# Shaping a minibinder for TFB5

The target, general transcription and DNA repair factor IIH subunit TFB5 from Pezizomycotina: MPRAVKGVLVECDPSIKAIILKIDEDHHHAFIVEDLDEDHLVVKEAKLAELKERLEKILEKTQMMEKDDDSDPDQPG

The starting design, a 70-residue minibinder: QSAEDYPEEWGGNGILSFPVFVPAGDDDDDDDEEEAEARALLAALDELARQPKYARFARTARRLLERFLQ

Structure prediction before any mutation:
């Protein structure tokens, strides 16, 4: 194990930070190295890609909940 | 090495990221490769800070890298 952890400083809105904190708690604090302030976190560099994927899926599902085009009306013809 | 992609933006979500180092326990460091990378990152942050929209972000990243190098 190296003497230092390479991390990534992340700046984001507080609502996004809350989601990241939730993901971290759900995964036994595997992602966050340090919580700096309301808008800043340090994430493990080795875990950054996984965190990004999980966050994108959460945000995508939230945005996709309003899809309503699931039936095809009959067209006159 | 001025062609680094910093800061990275995560899609359209307003999320910025930039590499830093955090001590992993003991304060007794002597890893020259990590120090050289940290100093290269500090140089990239000086260039980034020229852009007002990244100035606060760059200051925060700089503080972490300087803390690591002390």

The binder's second strand pairs with the target's backbone at Val5, Gly7, Leu9 and Glu11. Its first strand reaches the target helix bearing Lys52, an acidic stretch leading into its first helix lies near target Arg3, and its second helix covers target Leu9, Leu36 and His40.

Every structure and binding outcome here is computed, not measured. Substitutions are always in the binder, and each design is made from and compared with the current lead, initially the starting design.

## The paired strand and its flanks

What happens with Ile15 to Leu, Glu34 to Leu and Phe68 to Tyr? On the paired strand, Ile15 rests against target Cys12 and Ile16. In the binder's helices, Glu34 grazes the target's N-terminus and Phe68 meets target Ala4.

Prediction: The design is inferior by the score. Leu15 trades target Ile16 for Val10, which binder Trp10 releases; Leu34 reaches target Pro2, and Tyr68 keeps target Ala4. The shifted packing or the added hydroxyl may be responsible.

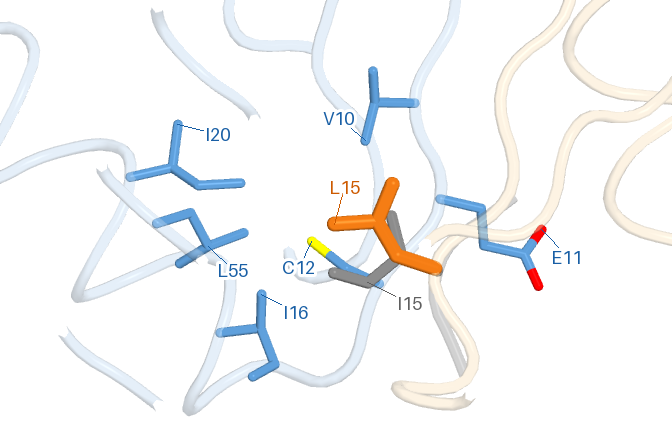
Ile15 to Leu, old side chain gray and new orange, with target Val10, Cys12 and Ile16 in blue. In every panel, a dashed line is a polar contact in that particular model; the discussion ignores those that don't recur across predictions.

What about Gly14 to Met, Val20 to Ile and Asp29 to Glu? Loop residue Gly14 skims target Glu11 and Cys12, Val20 nestles among target Gly7, Val8, Leu9 and Val42, and Asp29 forms a salt bridge with target Arg3.

Prediction: Binding is expected to stay about level. Met14 gains target Ile16 and Met64, while Ile20 loses target Leu9, the salt bridge disappears, and binder Trp10 and Asn13 shed contacts. Gains and losses may cancel.

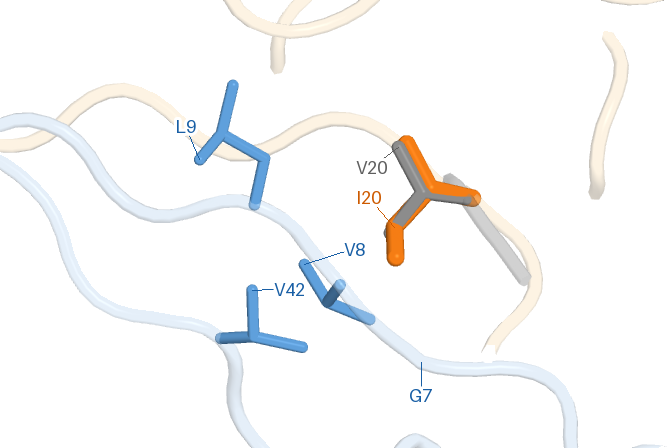
Val20 to Ile beside target Gly7, Val8, Leu9 and Val42.

How does the strand take Val20 to Ile, Phe21 to Leu and Val22 to Ile? Both valines touch target Val42 and pair with the target backbone; Phe21 lies on target Ala4 and Lys6.

Prediction: Computed binding hardly changes. The backbone bonds survive, some strand packing goes, and binder Glu34 settles against target Arg3 and Ala4. Similar hydrophobic residues appear acceptable here.

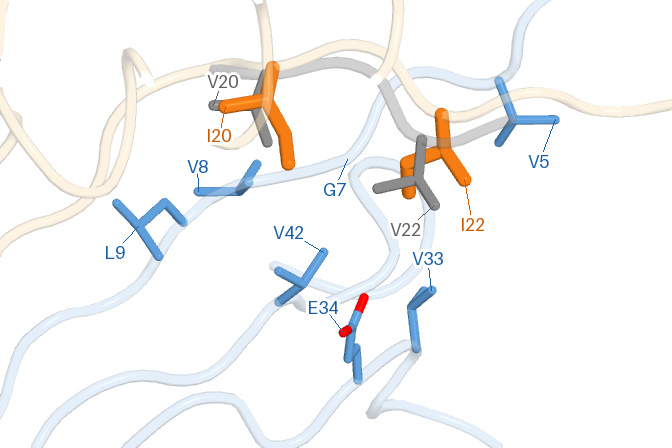
Val20 to Ile and Val22 to Ile near target Val5, Gly7, Val33 and Val42.

And Val20 to Asn, Asp29 to Lys and Glu34 to Asn? Val20 occupies its hydrophobic niche, while binder Asp29 pairs with target Arg3 and binder Glu34 brushes it.

Prediction: This design is predicted to bind far worse. Asn20 keeps its backbone bond but no packing, and Lys29 and Asn34 find no steady partner. Binder Phe21 shifts onto target Gly7, Leu9 and Val42, and binder Val22 loses its backbone bond. A polar residue in the niche may displace the strand, and lysine may repel target Arg3.

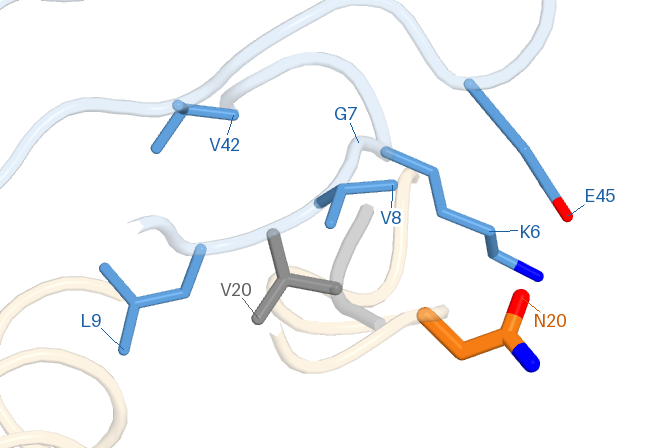
Val20 to Asn among target Gly7, Val8, Leu9 and Val42.

## The helices and neighboring loops

What follows from Glu35 to Ala, Phe57 to Met and Thr60 to Ile? Glu35 has no steady partner. In the second helix, Phe57 covers target Leu9 and Glu11, and Thr60 meets target Leu9 and His40.

Prediction: The design roughly ties with the current lead. Met57 leaves target Leu9 but makes a backbone hydrogen bond to target Glu11, Ile60 keeps threonine's partners, and binder Ala24 loses its bond to target Arg3. This looks like an even exchange.

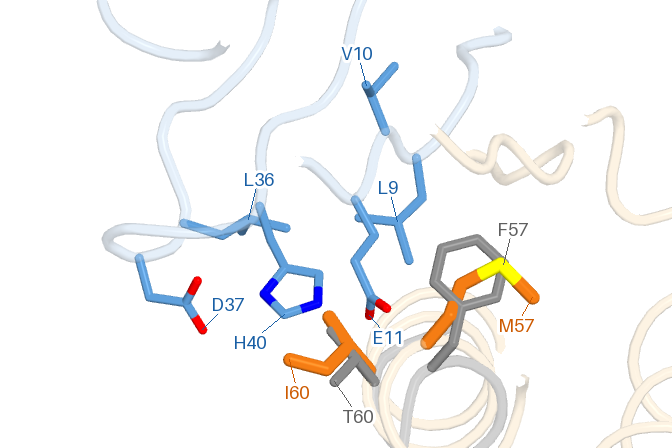
Thr60 to Ile and Phe57 to Met facing target Leu9, Glu11 and His40.

How about Glu8 to Gln, Asp31 to Val and Phe57 to Leu? Glu8 forms a salt bridge with target Lys52, Asp31 in the first helix holds nothing steadily, and Phe57 covers target Leu9 and Glu11.

Prediction: These substitutions are predicted to improve binding, and all are carried forward in the current lead. Leu57 keeps both partners and adds a backbone hydrogen bond to target Glu11, which binder Arg56 now touches. Gln8 only brushes target Lys52, and Val31 target Arg3. A better fit or less crowded negative charge might explain it, but no substitution is isolated.

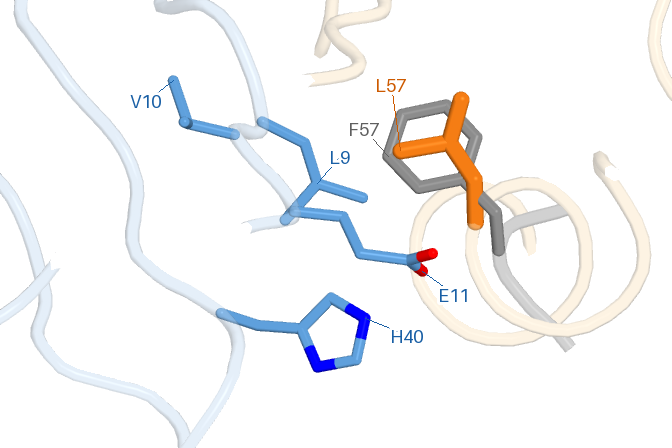
Phe57 to Leu beside target Leu9, Glu11 and His40.

What do Tyr6 to Phe, Ala24 to Leu and Gly25 to Leu do in the loops? Tyr6 lacks a steady contact, Ala24 lies against target Arg3 and Ala4, and Gly25 grazes that arginine.

Prediction: They are expected neither to help nor to hurt. Phe6 reaches target Val8, Leu24 meets target Ala4 and Val5 with its backbone bond intact, and Leu25 holds nothing. The added packing may be too peripheral to matter.

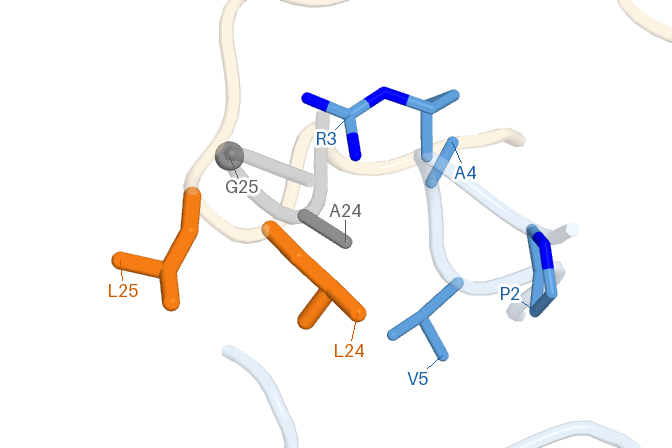
Ala24 to Leu and Gly25 to Leu near target Arg3, Ala4 and Val5.

What would you expect from Pro19 to Ile, Arg56 to Phe and Thr60 to Phe? Pro19 skims target Gly7 and Val8, Arg56 forms a salt bridge with target Asp39, and Thr60 meets target Leu9 and His40.

Prediction: The design is far inferior by the score. The binder cannot be placed reliably, so there are no new contacts to read. The rings might crowd the helix face, or losing proline might reshape the strand.

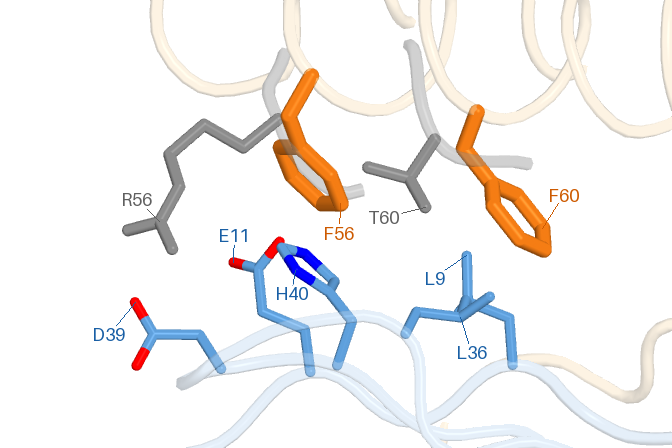
Arg56 to Phe and Thr60 to Phe, laid onto the earlier pose, near target Leu9, Asp39 and His40.

Where do Glu37 to Ala, Arg56 to Tyr and Leu57 to Ile leave us? Glu37 and Arg56 form salt bridges with target Lys6 and Asp39 respectively, and Leu57 covers target Leu9 and Glu11.

Prediction: Modelled binding is much the same. Both bridges go, but Tyr56 hydrogen-bonds to target Asp39 and lies against target Glu11 and His40, while Ile57 keeps leucine's contacts. Neither bridge seems essential.

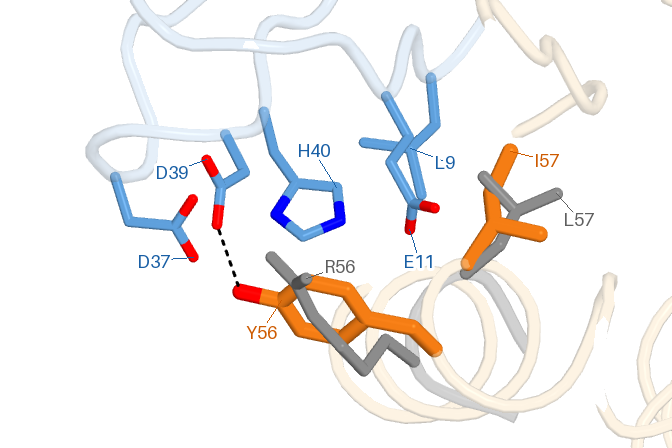
Arg56 to Tyr and Leu57 to Ile facing target Leu9, Glu11, Asp39 and His40.

## Side chains along and around the strands

What comes of Phe18 to Ile, Ala24 to Lys and Phe68 to Tyr? Phe18 and Ala24 make backbone bonds with target Leu9 and Arg3 respectively, and Phe68 touches target Ala4.

Prediction: The combination is predicted to impair binding. Ile18 adds packing against target Leu9, but Lys24 loses its backbone bond and binder Val20 releases target Val42. Lysine may sit poorly beside arginine; Tyr68, present in an earlier setback, is also suspect.

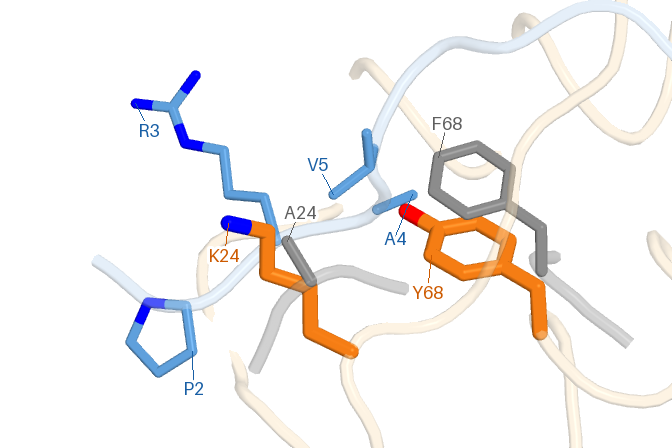
Ala24 to Lys and Phe68 to Tyr around target Arg3, Ala4 and Val5.

How do Trp10 to Met, Val20 to Tyr and Phe68 to Thr fare? Trp10 spans target Val10, Leu48, Lys52 and Leu55, Val20 fills its niche, and Phe68 touches target Ala4.

Prediction: They are expected to hurt greatly. Met10 retains only target Lys52, Tyr20 keeps its backbone bond but packs against target Val8 alone, and Thr68 disengages. Binder Arg67 also loses its salt bridge with target Glu34. Lost hydrophobic packing is the likely cause, with tyrosine perhaps too large for the niche.

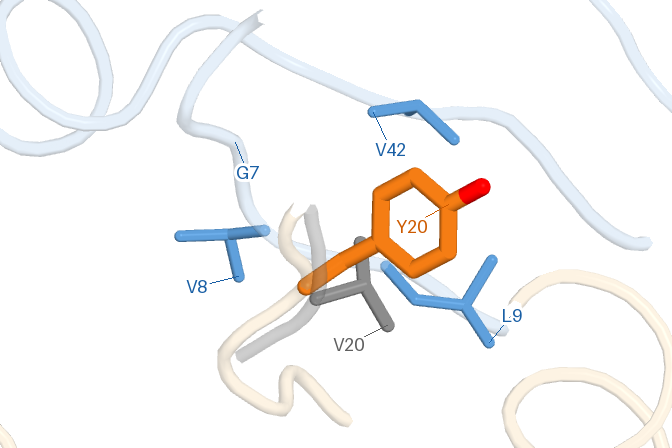
Val20 to Tyr beside target Gly7, Val8, Leu9 and Val42.

What of Tyr6 to Trp, Phe21 to Ile and Asp27 to Tyr? Tyr6 has no steady partner, Phe21 leans on target Lys6, and loop residue Asp27 on target Arg3.

Prediction: The score barely separates this design from the current lead. Trp6 gains target Val8, perhaps offsetting Ile21 and Tyr27, which make only glancing contact.

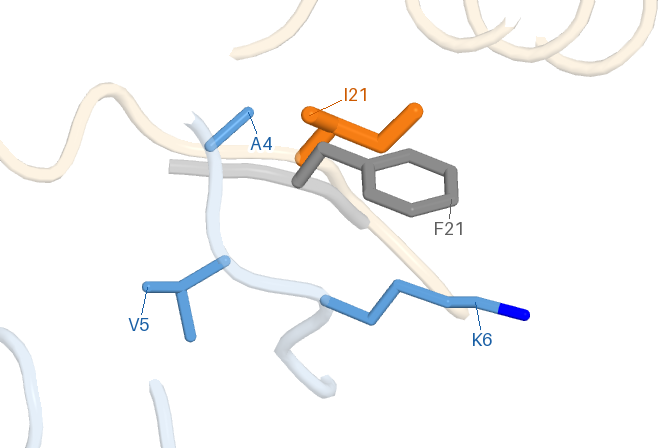
Phe21 to Ile near target Ala4, Val5 and Lys6.

Do Gln8 to Glu, Ile15 to Thr and Ala40 to Glu change anything? Gln8 brushes target Lys52, Ile15 touches target Cys12 and Ile16, and Ala40 in the first helix has no steady contact.

Prediction: Little change in binding is expected. Glu8 restores its salt bridge, Thr15 keeps only target Cys12, and Glu40 stays unengaged. The bridge and the lost packing may be minor, or may balance.

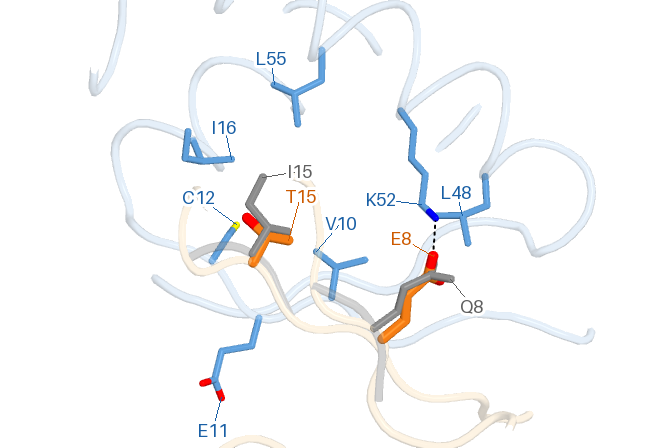
Ile15 to Thr and Gln8 to Glu with target Cys12, Ile16 and Lys52.

What is the effect of Phe18 to Glu, Phe21 to Gln and Asp27 to Ser? Phe18 pairs with the backbone of target Leu9, Phe21 touches target Lys6, and Asp27 target Arg3.

Prediction: They are predicted to diminish binding sharply, and no dependable arrangement of the complex emerges. Since aliphatic residues at 18 or 21 leave the strand paired, polar ones may undermine the strand or the binder's fold.

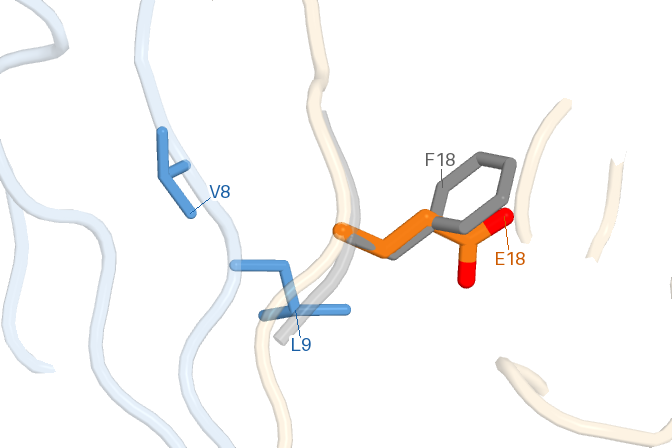
Phe18 to Glu beside target Val8 and Leu9.

And Phe18 to Tyr, Glu35 to Asp and Arg56 to Met? Phe18 pairs with target Leu9, Glu35 grazes target Arg3, and Arg56 engages target Glu11 and Asp39.

Prediction: Computed binding holds about steady. Tyr18 preserves the pairing, Asp35 has no steady contact, and Met56 lies against target Glu11 and His40. Packing apparently can stand in for the salt bridge.

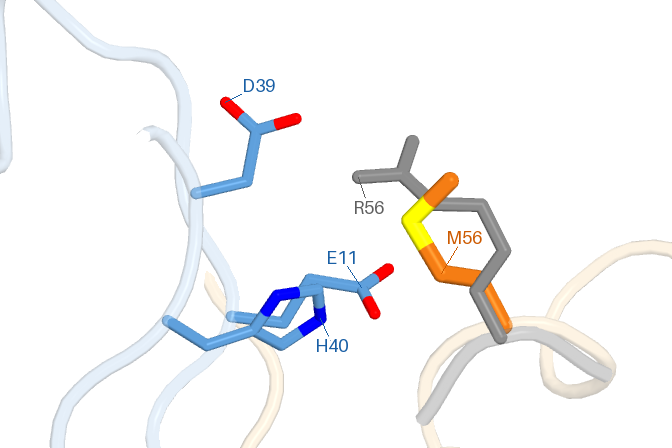
Arg56 to Met near target Glu11, Asp39 and His40.

## The target's N-terminus and helical face

What happens with Pro23 to Ala, Asp27 to Gly and Glu34 to Tyr? Pro23 skims target Arg3, Asp27 rests on it, and binder Glu34 just reaches target Ala4.

Prediction: This design is predicted to bind better and becomes the current lead. Tyr34 covers target Ala4 and Lys6, while Ala23 still skims target Arg3. Binder Gly27 and Asp28 gain backbone hydrogen bonds to that arginine; binder Asp29 bonds to target Ala4, and binder Val31 packs against it. Glycine's flexibility may let the loop settle while tyrosine supports it, though their shares cannot be separated.

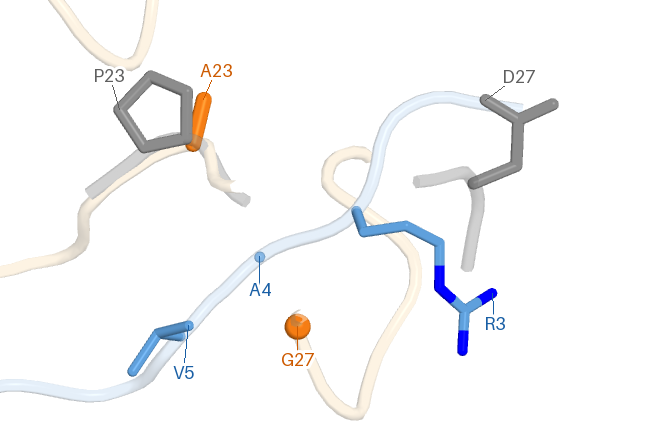
Asp27 to Gly and Pro23 to Ala, the old binder laid onto the new pose, near target Arg3, Ala4 and Val5.

How does the binder respond to Gln8 to Glu, Gly27 to Asp and Val31 to Asp? Gln8 now hydrogen-bonds to target Lys52 and Gly27 to target Arg3. Val31 pairs with target Pro2 and covers target Pro2 through Ala4.

Prediction: It is predicted to bind far worse. Salt bridges form, including Glu8 with target Lys52, but Asp27 disengages, Asp31 barely reaches target Ala4, and binder residues 24, 28 and 29 lose backbone bonds. Charge pairing seemingly cannot replace the loop's close fit.

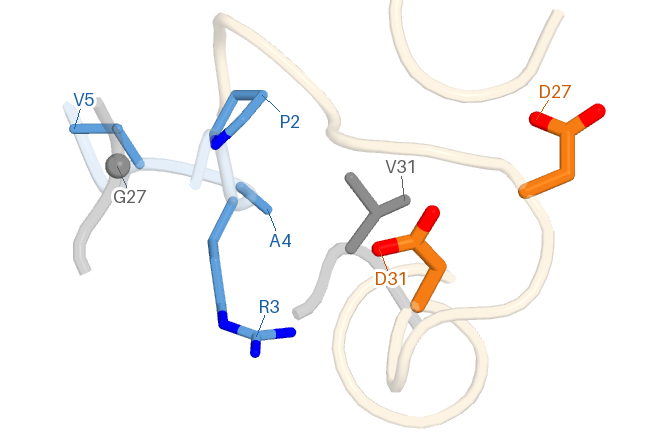
Val31 to Asp and Gly27 to Asp beside target Pro2, Arg3 and Ala4.

What about Trp10 to Asp, Asn13 to Ile and Ser17 to Asp? Trp10 spans target Val10, Leu48, Lys52 and Leu55, Asn13 touches target Leu59, and Ser17 grazes target Val8 and Leu9.

Prediction: The design is about equal by the score. Asp10 loses tryptophan's contacts, but Ile13 covers target Leu55, Glu56 and Leu59, and Asp17 touches target Val8 and forms a salt bridge with target Lys52. These gains may compensate.

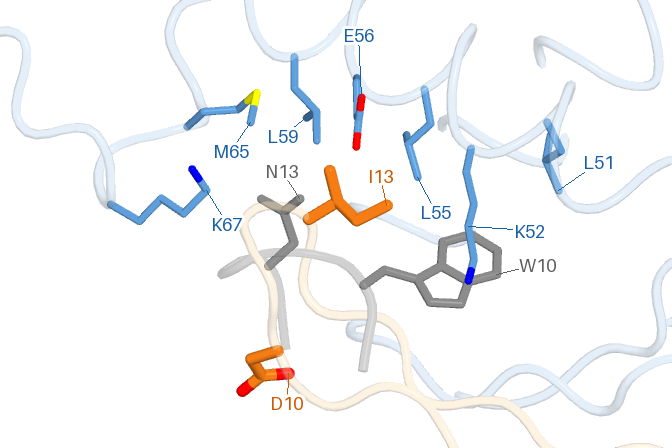
Asn13 to Ile and Trp10 to Asp along target Lys52, Leu55, Glu56 and Leu59.

What do Ile15 to Tyr, Asp30 to Phe and Ala61 to Phe bring? Ile15 touches target Cys12 and Ile16, Asp30 skims the target's N-terminus, and Ala61 in the second helix grazes target Leu9.

Prediction: They are expected to hurt substantially. Tyr15 adds target Leu55 and Leu59, Phe30 meets target Arg3 and Ala4, and Phe61 target Leu9. Yet binder Asp28 and Asp29 lose backbone bonds, and binder Val31 its packing against target Pro2. The extra bulk may pry the loop loose.

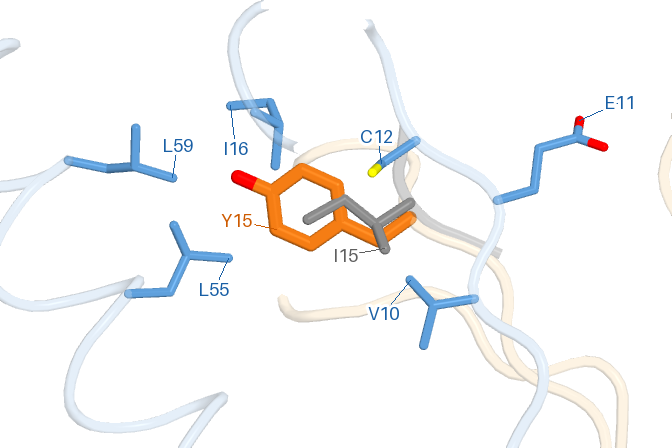
Ile15 to Tyr among target Cys12, Ile16, Leu55 and Leu59.

## The whole interface

The best design carries Glu8 to Gln, Pro23 to Ala, Asp27 to Gly, Asp31 to Val, Glu34 to Tyr and Phe57 to Leu. It is predicted to bind far better than the start, with a confidently modelled interface.

Its sequence: QSAEDYPQEWGGNGILSFPVFVAAGDGDDDVDEYEAEARALLAALDELARQPKYARLARTARRLLERFLQ

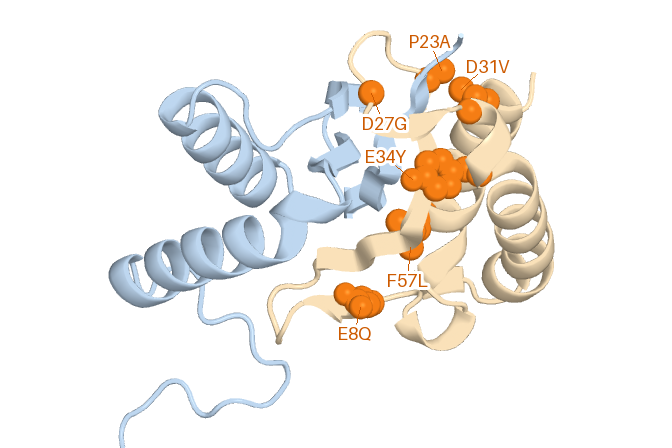
The final complex, target pale blue and binder pale orange, with side chains that differ from the start as orange spheres.

What does this target want? The predictions favor backbone pairing through binder residues 16, 18, 20, 22 and 24, with valine or isoleucine at 20 and 22, an aromatic at 18 and a hydrophobic residue at 21. They favor extending that grip along target Pro2 to Ala4, as seen with binder Gly27, Val31 and Tyr34 together.

On the binder's second helix, they favor leucine or isoleucine at 57, modest side chains at 60 and 61, and phenylalanine at 68, while 56 accepts arginine, tyrosine or methionine. The target helix can be engaged by binder Trp10, or apparently by Ile13 with Asp17.

Although grouped substitutions leave individual blame uncertain, the predictions disfavor polar or oversized residues at binder position 20, polar replacements at both 18 and 21, aspartate at both 27 and 31, and added rings or salt bridges that come at the cost of backbone hydrogen bonds.